# Mutating a minibinder against a peptidase A1 domain-containing protein

The target is a peptidase A1 domain-containing protein.

Target sequence: MVVACPGGCQAIMDTGTSLLIGPPDPILNILKSINAQTTSTGEYIVSCDDVQSLPDIVFTINGVAYPVPASAYIRRGQTDICYSNLYIDTSGSFRPWVLGDVFLRLYFTVFDRANNRI

Starting binder: GYTRAQRERIIRRILAQLSPADRERFLAGGEMALVPSPFDPDNPDAPLDFALAERDPASDDDGRARYRARVTISQ

In silico complex, binder last:
Amino acid sequence: MVVACPGGCQAIMDTGTSLLIGPPDPILNILKSINAQTTSTGEYIVSCDDVQSLPDIVFTINGVAYPVPASAYIRRGQTDICYSNLYIDTSGSFRPWVLGDVFLRLYFTVFDRANNRI
Amino acid sequence: GYTRAQRERIIRRILAQLSPADRERFLAGGEMALVPSPFDPDNPDAPLDFALAERDPASDDDGRARYRARVTISQ
Repeated sequence: MVVACPGGCQAIMDTGTSLLIGPPDPILNILKSINAQTTSTGEYIVSCDDVQSLPDIVFTINGVAYPVPASAYIRRGQTDICYSNLYIDTSGSFRPWVLGDVFLRLYFTVFDRANNRI
Repeated sequence: GYTRAQRERIIRRILAQLSPADRERFLAGGEMALVPSPFDPDNPDAPLDFALAERDPASDDDGRARYRARVTISQ
């Protein structure tokens, strides 16, 4: 089920970022769908016991599907607390989604043939 | 991930599918990024799709090229 960008929107592939960053409303809708709770410092957390049952977040680019499993968008914290790697862009401007290392570590991406290191 | 040999095969297959103009743009560097779909290393003849991202005009602000594409997001 489409949860964001139904007509498509801009996303930036950025090796300098570790996270998935998006606008407030779509990110909050995704976080609600996985029953994430907030901490006093603004992080979003889930029970680590729930991670294996959480749905993939699927990015479709040029008709090609790139599933991001919860094991990638959720990271382990202390004990049974797991943190979301989905972050809200609070700049207040219309900015593209940022696909950081959460995405890029799953999908071999060739940025520059001359600088493509293995 | 993939081994070096597997990566080279993926890159060669994608280059063969690009138009001559897009191939030239990719090989020149800096203009586009390629994102292969998941690739089965045990079946080198399986269909291989890829997404293409274009250089973001704003990426030079921090001295780092970034690439953009249009996406739809689902669960």

Every structure and binding effect described here is predicted by computation rather than measured.

## Tyr2 to Val, Ile10 to Lys, Leu27 to Ala, Thr72 to Leu

This set of mutations is a large predicted loss for binding. In the starting binder, Tyr2 and Ile10 rest against target Phe108, Leu27 meets target Arg113, and Thr72 hydrogen-bonds to the backbone of target Cys5. The mutant cannot be placed reliably, so lost hydrophobic cover and the missing hydroxyl are only possible causes. The starting binder remains the template, the design on which each new mutant is built.

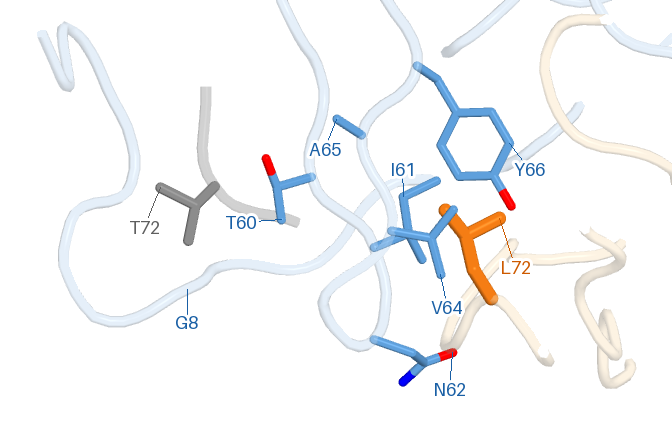
Thr72 to Leu, overlaid on the template's pose near target Gly8 and Thr60, with the old side chain gray, the new one orange and target residues blue. Only one of the repeated predictions is pictured each time, with dashes for its possible hydrogen bonds; the description keeps to bonds found in a majority of the models.

## Val35 to His, Val71 to Ile

With these mutations, the binder is expected to bind about as strongly as before. The larger Ile71 reaches target Phe59 and Trp97, while His35 gives up valine's packing against target Met13 and Tyr66. A gain and a loss may cancel. The template stays.

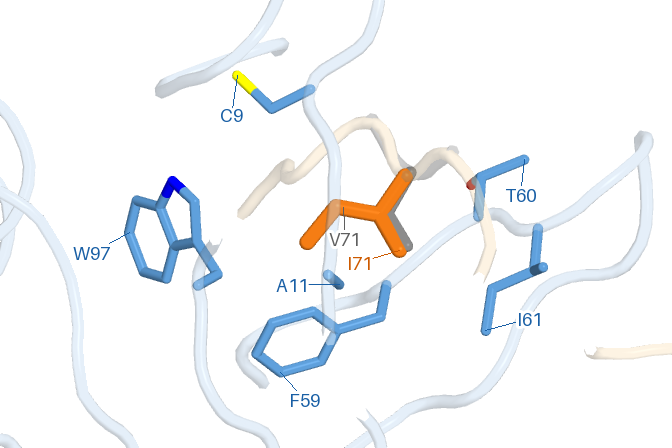
Val71 to Ile among target Ala11, Phe59, Ile61 and Trp97.

## Arg7 to Lys, Arg66 to Glu

For this mutant, the modelled interface binds worse. Lys7 preserves the contact with target Phe108, but Glu66 replaces a salt bridge to target Asp14 with two neighbouring negative charges. That repulsion is the likelier cause, although the mutations are not tested apart. Neither is kept.

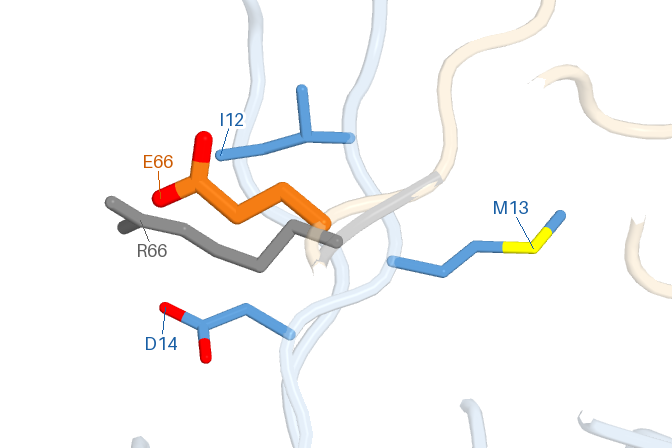
Arg66 to Glu beside target Ile12 and Asp14.

## Val35 to Leu, Arg68 to His

Predicted affinity shows no real departure from the template. Leu35 keeps valine's contacts and extends to target Phe103 and Tyr107. His68 leaves target Ile12 and hydrogen-bonds to target Gln10. The added contacts bring no clear benefit, and the template is unchanged.

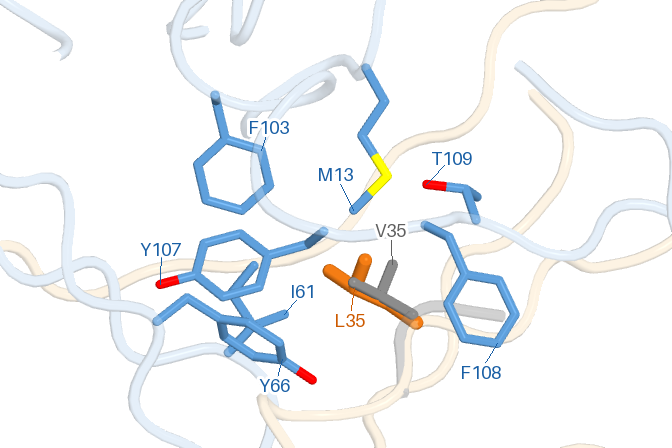
Val35 to Leu among target Met13, Tyr66, Phe103 and Tyr107.

## Thr3 to Ser, Pro38 to Asn

When it comes to this pair, computed binding stays about where it was. Neither threonine nor serine at binder position 3 holds a steady contact. Asn38 loses proline's packing against target Tyr107, which suggests that this contact is dispensable. Neither mutation is adopted.

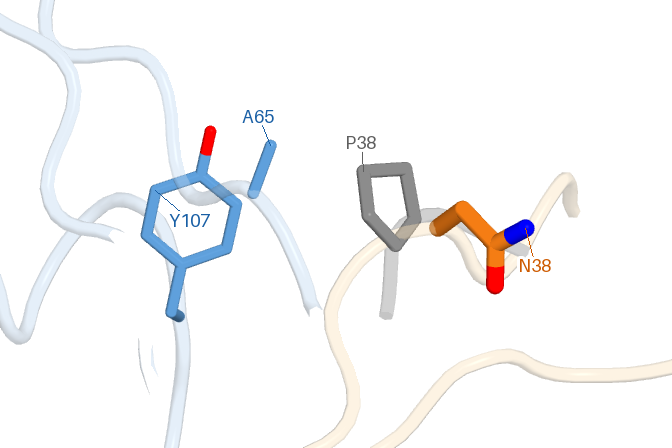
Pro38 to Asn near target Ala65 and Tyr107.

## Phe50 to Glu, Leu52 to Gly

These mutations are a large loss for predicted binding. In the template, Phe50 only grazes target Val64 and Tyr66, while the Leu52 backbone hydrogen-bonds to target Asn62. The mutant has no dependable pose and is discarded. Glycine may loosen the binder's second strand, and glutamate may sit poorly beside a hydrophobic surface.

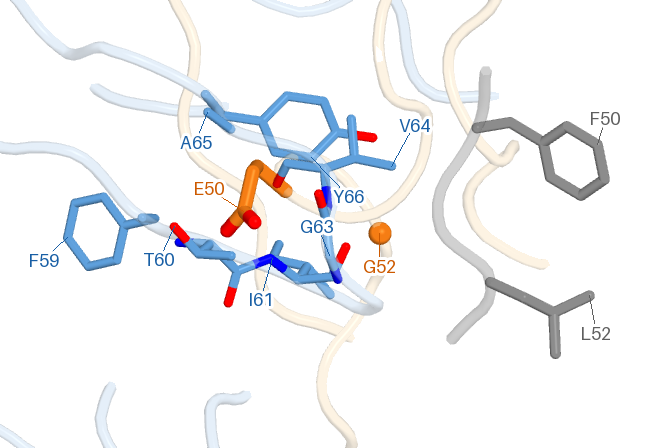
Phe50 to Glu and Leu52 to Gly, overlaid on the template's pose near target Ile61, Val64 and Tyr66.

## Arg4 to Glu, Arg64 to Asp

If the binder takes these two charge reversals, it is predicted to bind about as strongly. Its position 4 has no lasting target contact, and position 64 only skims target Gly16 with either side chain. Charge seems to matter little at these peripheral sites. The template stays.

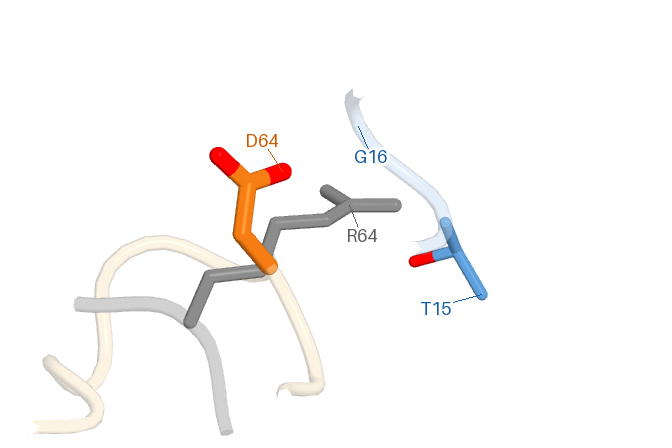
Arg64 to Asp near target Thr15 and Gly16.

## Leu34 to Ile, Ser37 to Phe

For this mutant, the interface is predicted to bind better. Leu34 pairs its backbone with target Val110, whereas Ile34 nestles among target Met13, Tyr66, Tyr107 and Thr109 and makes a backbone hydrogen bond to that tyrosine at 66. Phe37 lies against target Leu106 and Tyr107, where serine offered little contact of any kind.

Binder Met32 also gains target Met13, Thr109 and Phe111, suggesting that the first strand slides into a better hydrophobic fit. Either mutation could drive this, and both enter the new template.

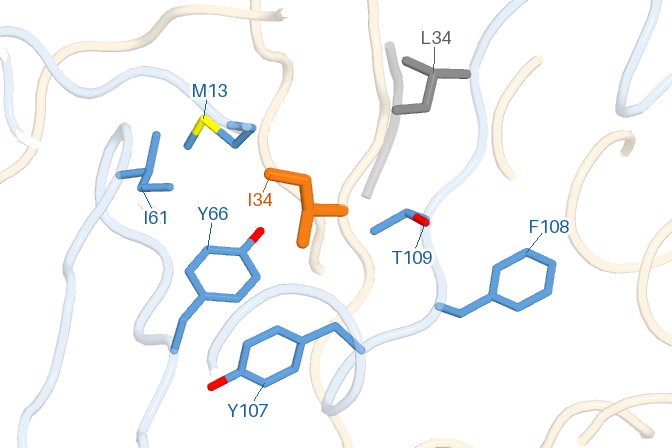
Leu34 to Ile among target Met13, Tyr66, Tyr107 and Thr109, with the old binder overlaid on the new pose.

## Phe39 to Trp, Leu52 to Thr, Tyr67 to Asn, Arg70 to Trp

Predicted affinity declines steeply from the template. There, Phe39 contacts target Phe108, Leu52 brushes target Asn62, Tyr67 meets target Phe111, and Arg70 hydrogen-bonds to the backbone of target Gly8. Losing the tyrosine ring or the arginine's bond could matter, but without a reliable mutant pose the cause is unresolved. All four are dropped.

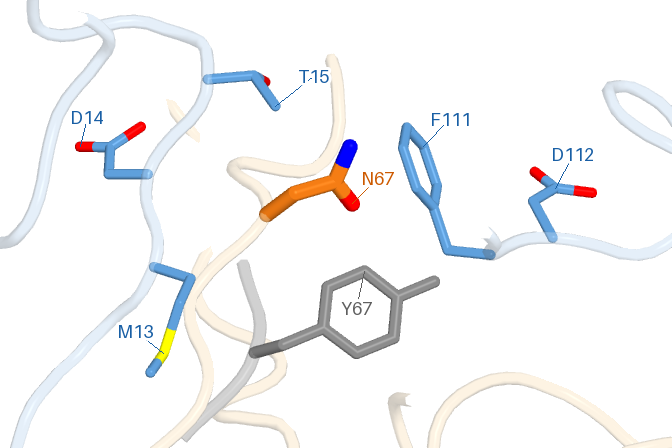
Tyr67 to Asn, overlaid on the template's pose near target Met13 and Phe111.

## Glu8 to Gln, Ala28 to Ser

With these helix mutations, modelled binding hardly moves. Binder position 8 makes no steady contact, and position 28 stays at the fringe of target Arg113. Mild changes at such sites would be expected to do little. Neither is carried forward.

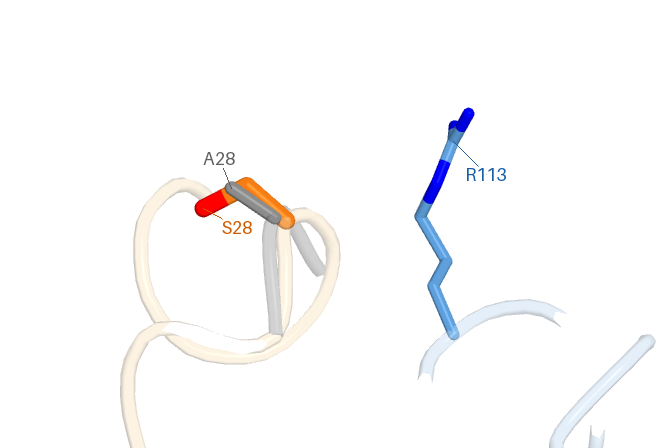
Ala28 to Ser near target Arg113.

## Phe39 to Tyr, Thr72 to Ser

This pair is a predicted gain for binding. Ser72 keeps the backbone hydrogen bond to target Thr60 but sheds threonine's contact with target Cys5. Tyr39 leaves target Phe108, which binder Pro38 now meets. Elsewhere, binder Phe26 gains target Phe111, while binder Phe37 loses its packing. These mixed changes do not clearly explain the gain. The mutant becomes the template.

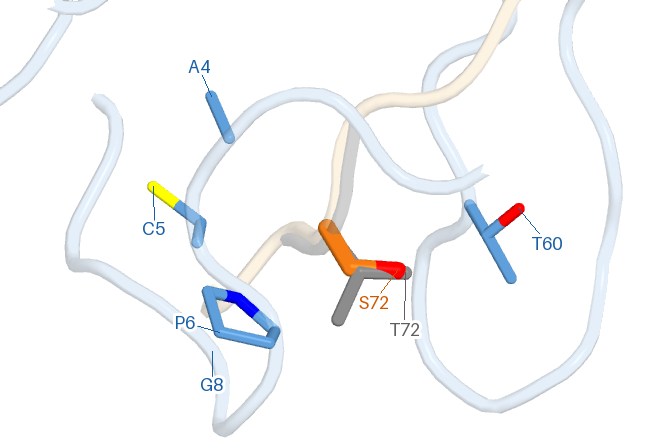
Thr72 to Ser near target Cys5 and Thr60.

## Gly29 to Tyr, Pro36 to Phe

Given these two aromatic residues, the binder is expected to bind far less strongly. Tyr29 reaches target Arg113, but Phe36 fails to reproduce proline's fit against target Val64, Tyr66 and Tyr107. Binder Met32 loses target Met13 and Thr109, and binder Ala33 loses its backbone bond to target Val110. The glycine and proline may help position the strand between them, and the template retains both.

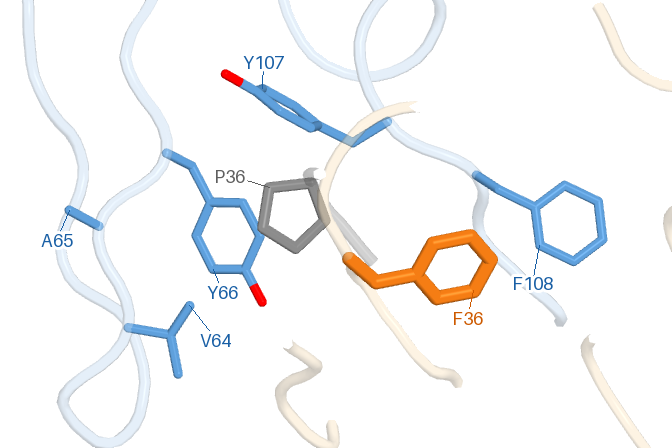
Pro36 to Phe near target Val64, Tyr66 and Tyr107.

## Ile14 to Val, Met32 to Leu, Asp56 to Glu, Ser74 to Lys

For this mutant, the computed interface binds much worse. The shorter Val14 falls away from target Val110, and Leu32 keeps target Thr109 but loses Met13 and Phe111. Glu56 gains packing against target Ile12, and Lys74 lies along target Met1, Val2 and Val58. These additions apparently cannot repay the lost hydrophobic contacts. The template stays.

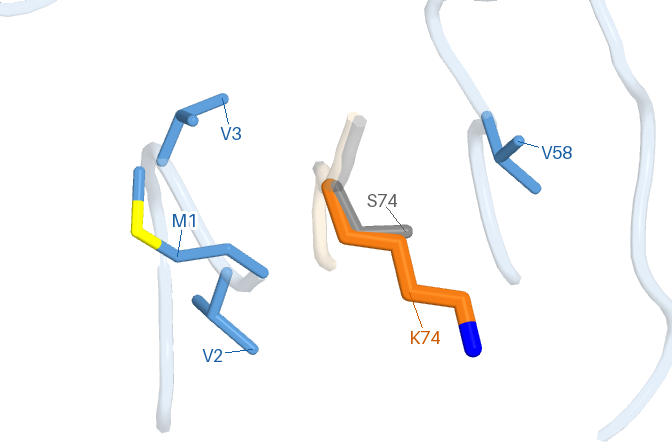
Ser74 to Lys beside target Met1, Val2 and Val58.

## Gly29 to Glu, Pro38 to Val

Predicted affinity falls far below the template's. Gly29 lies near target Asp112, and Pro38 rests on target Phe108. No trustworthy pose emerges for the mutant, which is set aside. Glutamate might repel the aspartate, but a need for glycine's backbone freedom would also fit the earlier Tyr29 mutant. Val38 could contribute too.

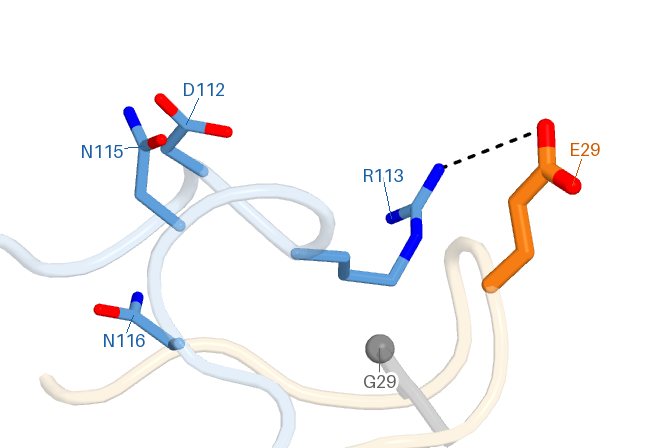
Gly29 to Glu near target Asp112 and Arg113.

## Tyr2 to Trp, Ala28 to Val, Ala33 to Ile, Phe50 to Asn

When it comes to these four mutations, predicted binding gets much worse. In the template, Tyr2 touches target Phe108 and Ala33 pairs its backbone with target Val110, while Ala28 and Phe50 make little or no contact. Added bulk or a disturbed fold could be responsible, but the mutant's pose is too uncertain to tell. None is kept.

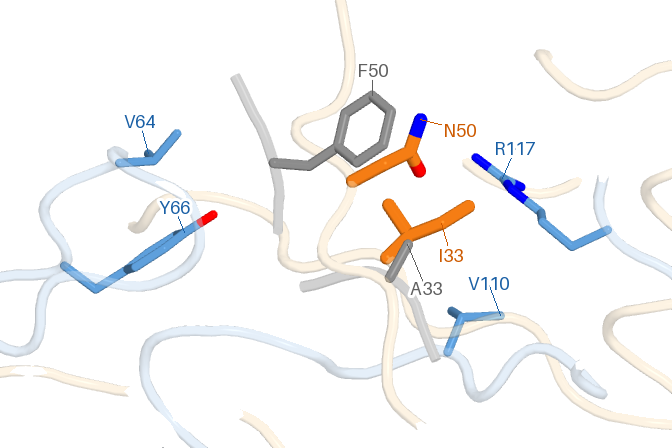
Ala33 to Ile and Phe50 to Asn with target Val64, Tyr66 and Val110.

## Glu31 to Leu, Pro38 to Ser, Leu48 to Phe, Ser59 to Asp

Together, these mutations are a gain for modelled binding. Leu31, like glutamate, only grazes target Val110 and Phe111. Ser38 gives up target Phe108, Phe48 has no steady contact, and Asp59 just reaches target Ile12. Their own contacts do not explain the gain, which may be indirect: binder Ala51 now packs against target Asn62, and the binder's Leu52 backbone hydrogen-bonds to it. All four join the template.

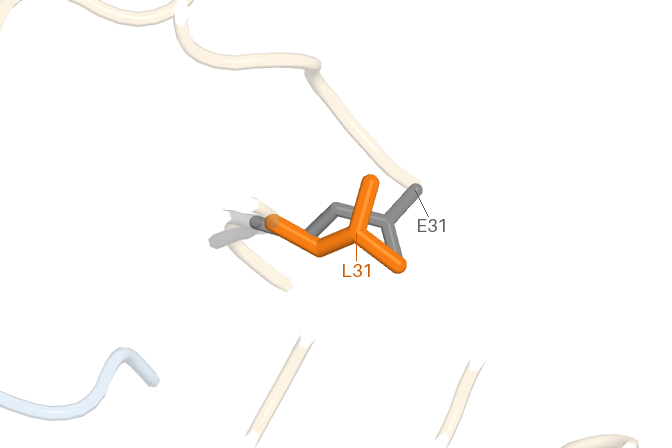
Glu31 to Leu, with no target residue near enough to draw.

## Arg7 to Gln, Ala33 to Leu, Phe37 to Glu, Ser72 to His

Mutated this way, the binder is predicted to bind about as strongly. Gln7 still meets target Phe108. Leu33 and His72 keep their backbone bonds and add packing against target Val110 and Gly8, respectively. Phe37 does contact target Leu106 and Tyr107 in this template, and Glu37 largely forfeits that, perhaps offsetting the additions. The template is unchanged.

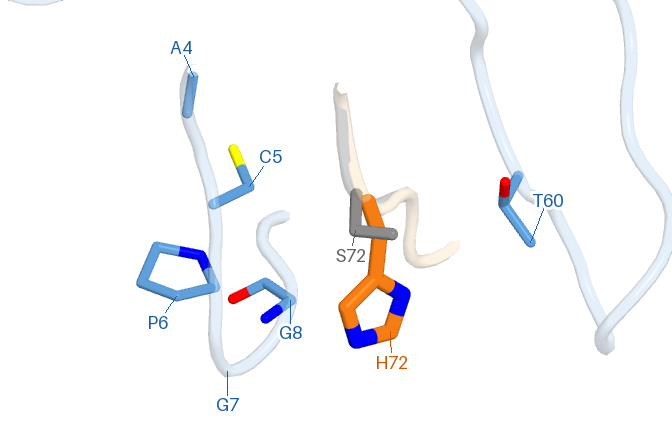
Ser72 to His near target Gly8 and Thr60.

## Tyr2 to Arg, Phe26 to Leu

For this mutant, the predicted interface binds far worse. Arg2 still lies against target Phe108, but Leu26 loses the phenylalanine's packing with target Val110 and Phe111. That is the visible loss, though arginine may also be a poor substitute for the tyrosine ring. Neither is adopted.

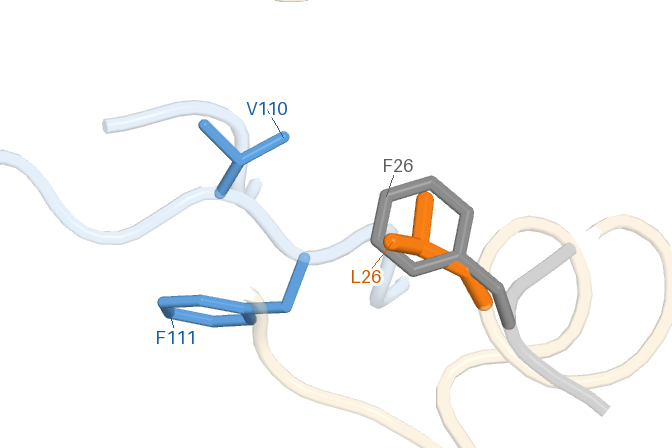
Phe26 to Leu beside target Val110 and Phe111.

## The resulting binder

The best design carries Glu31 to Leu, Leu34 to Ile, Ser37 to Phe, Pro38 to Ser, Phe39 to Tyr, Leu48 to Phe, Ser59 to Asp and Thr72 to Ser. It is predicted to bind far better than the starting binder, with a confidently modelled interface.

Final sequence: GYTRAQRERIIRRILAQLSPADRERFLAGGLMAIVPFSYDPDNPDAPFDFALAERDPADDDDGRARYRARVSISQ

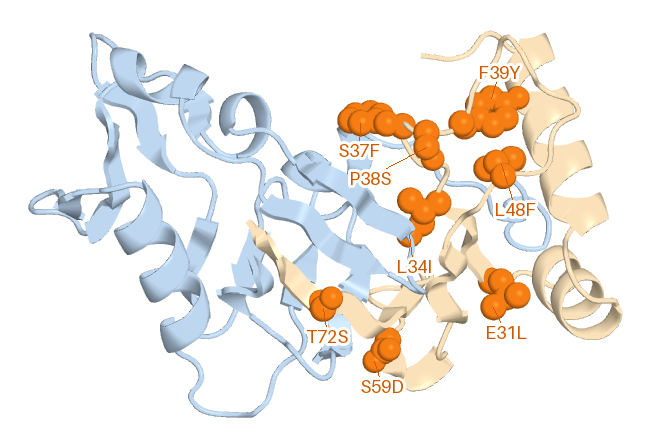
The whole final complex, with the target pale blue, the binder pale orange and the mutated side chains as orange spheres.

## What this target wants from a binder

The predictions favor an extended binder strand from Tyr67 to Gln75 that hydrogen-bonds to the target's backbone. Hydrophobic side chains at binder positions 71 and 73 fit among target Phe59, Ile61 and Trp97, and a positive residue at binder position 66 pairs with target Asp14.

They also favor hydrophobic cover of target Met13, Tyr66 and the stretch from Leu106 to Phe111. The binder supplies it with a long methionine at 32, isoleucines at 10, 11, 14 and 34, valine at 35, proline at 36, and aromatic rings at 2, 26, 37 and 67. The backbone of binder Ala51 and Leu52 adds hydrogen bonds to target Tyr66 and Asn62.

Because every mutant combines mutations, advice on single positions is an inference. On that basis, the predictions favor avoiding a negative charge at binder position 66, shorter side chains at 14, 26 and 32, and replacement of Tyr2, Gly29, Pro36, Phe50 or Leu52.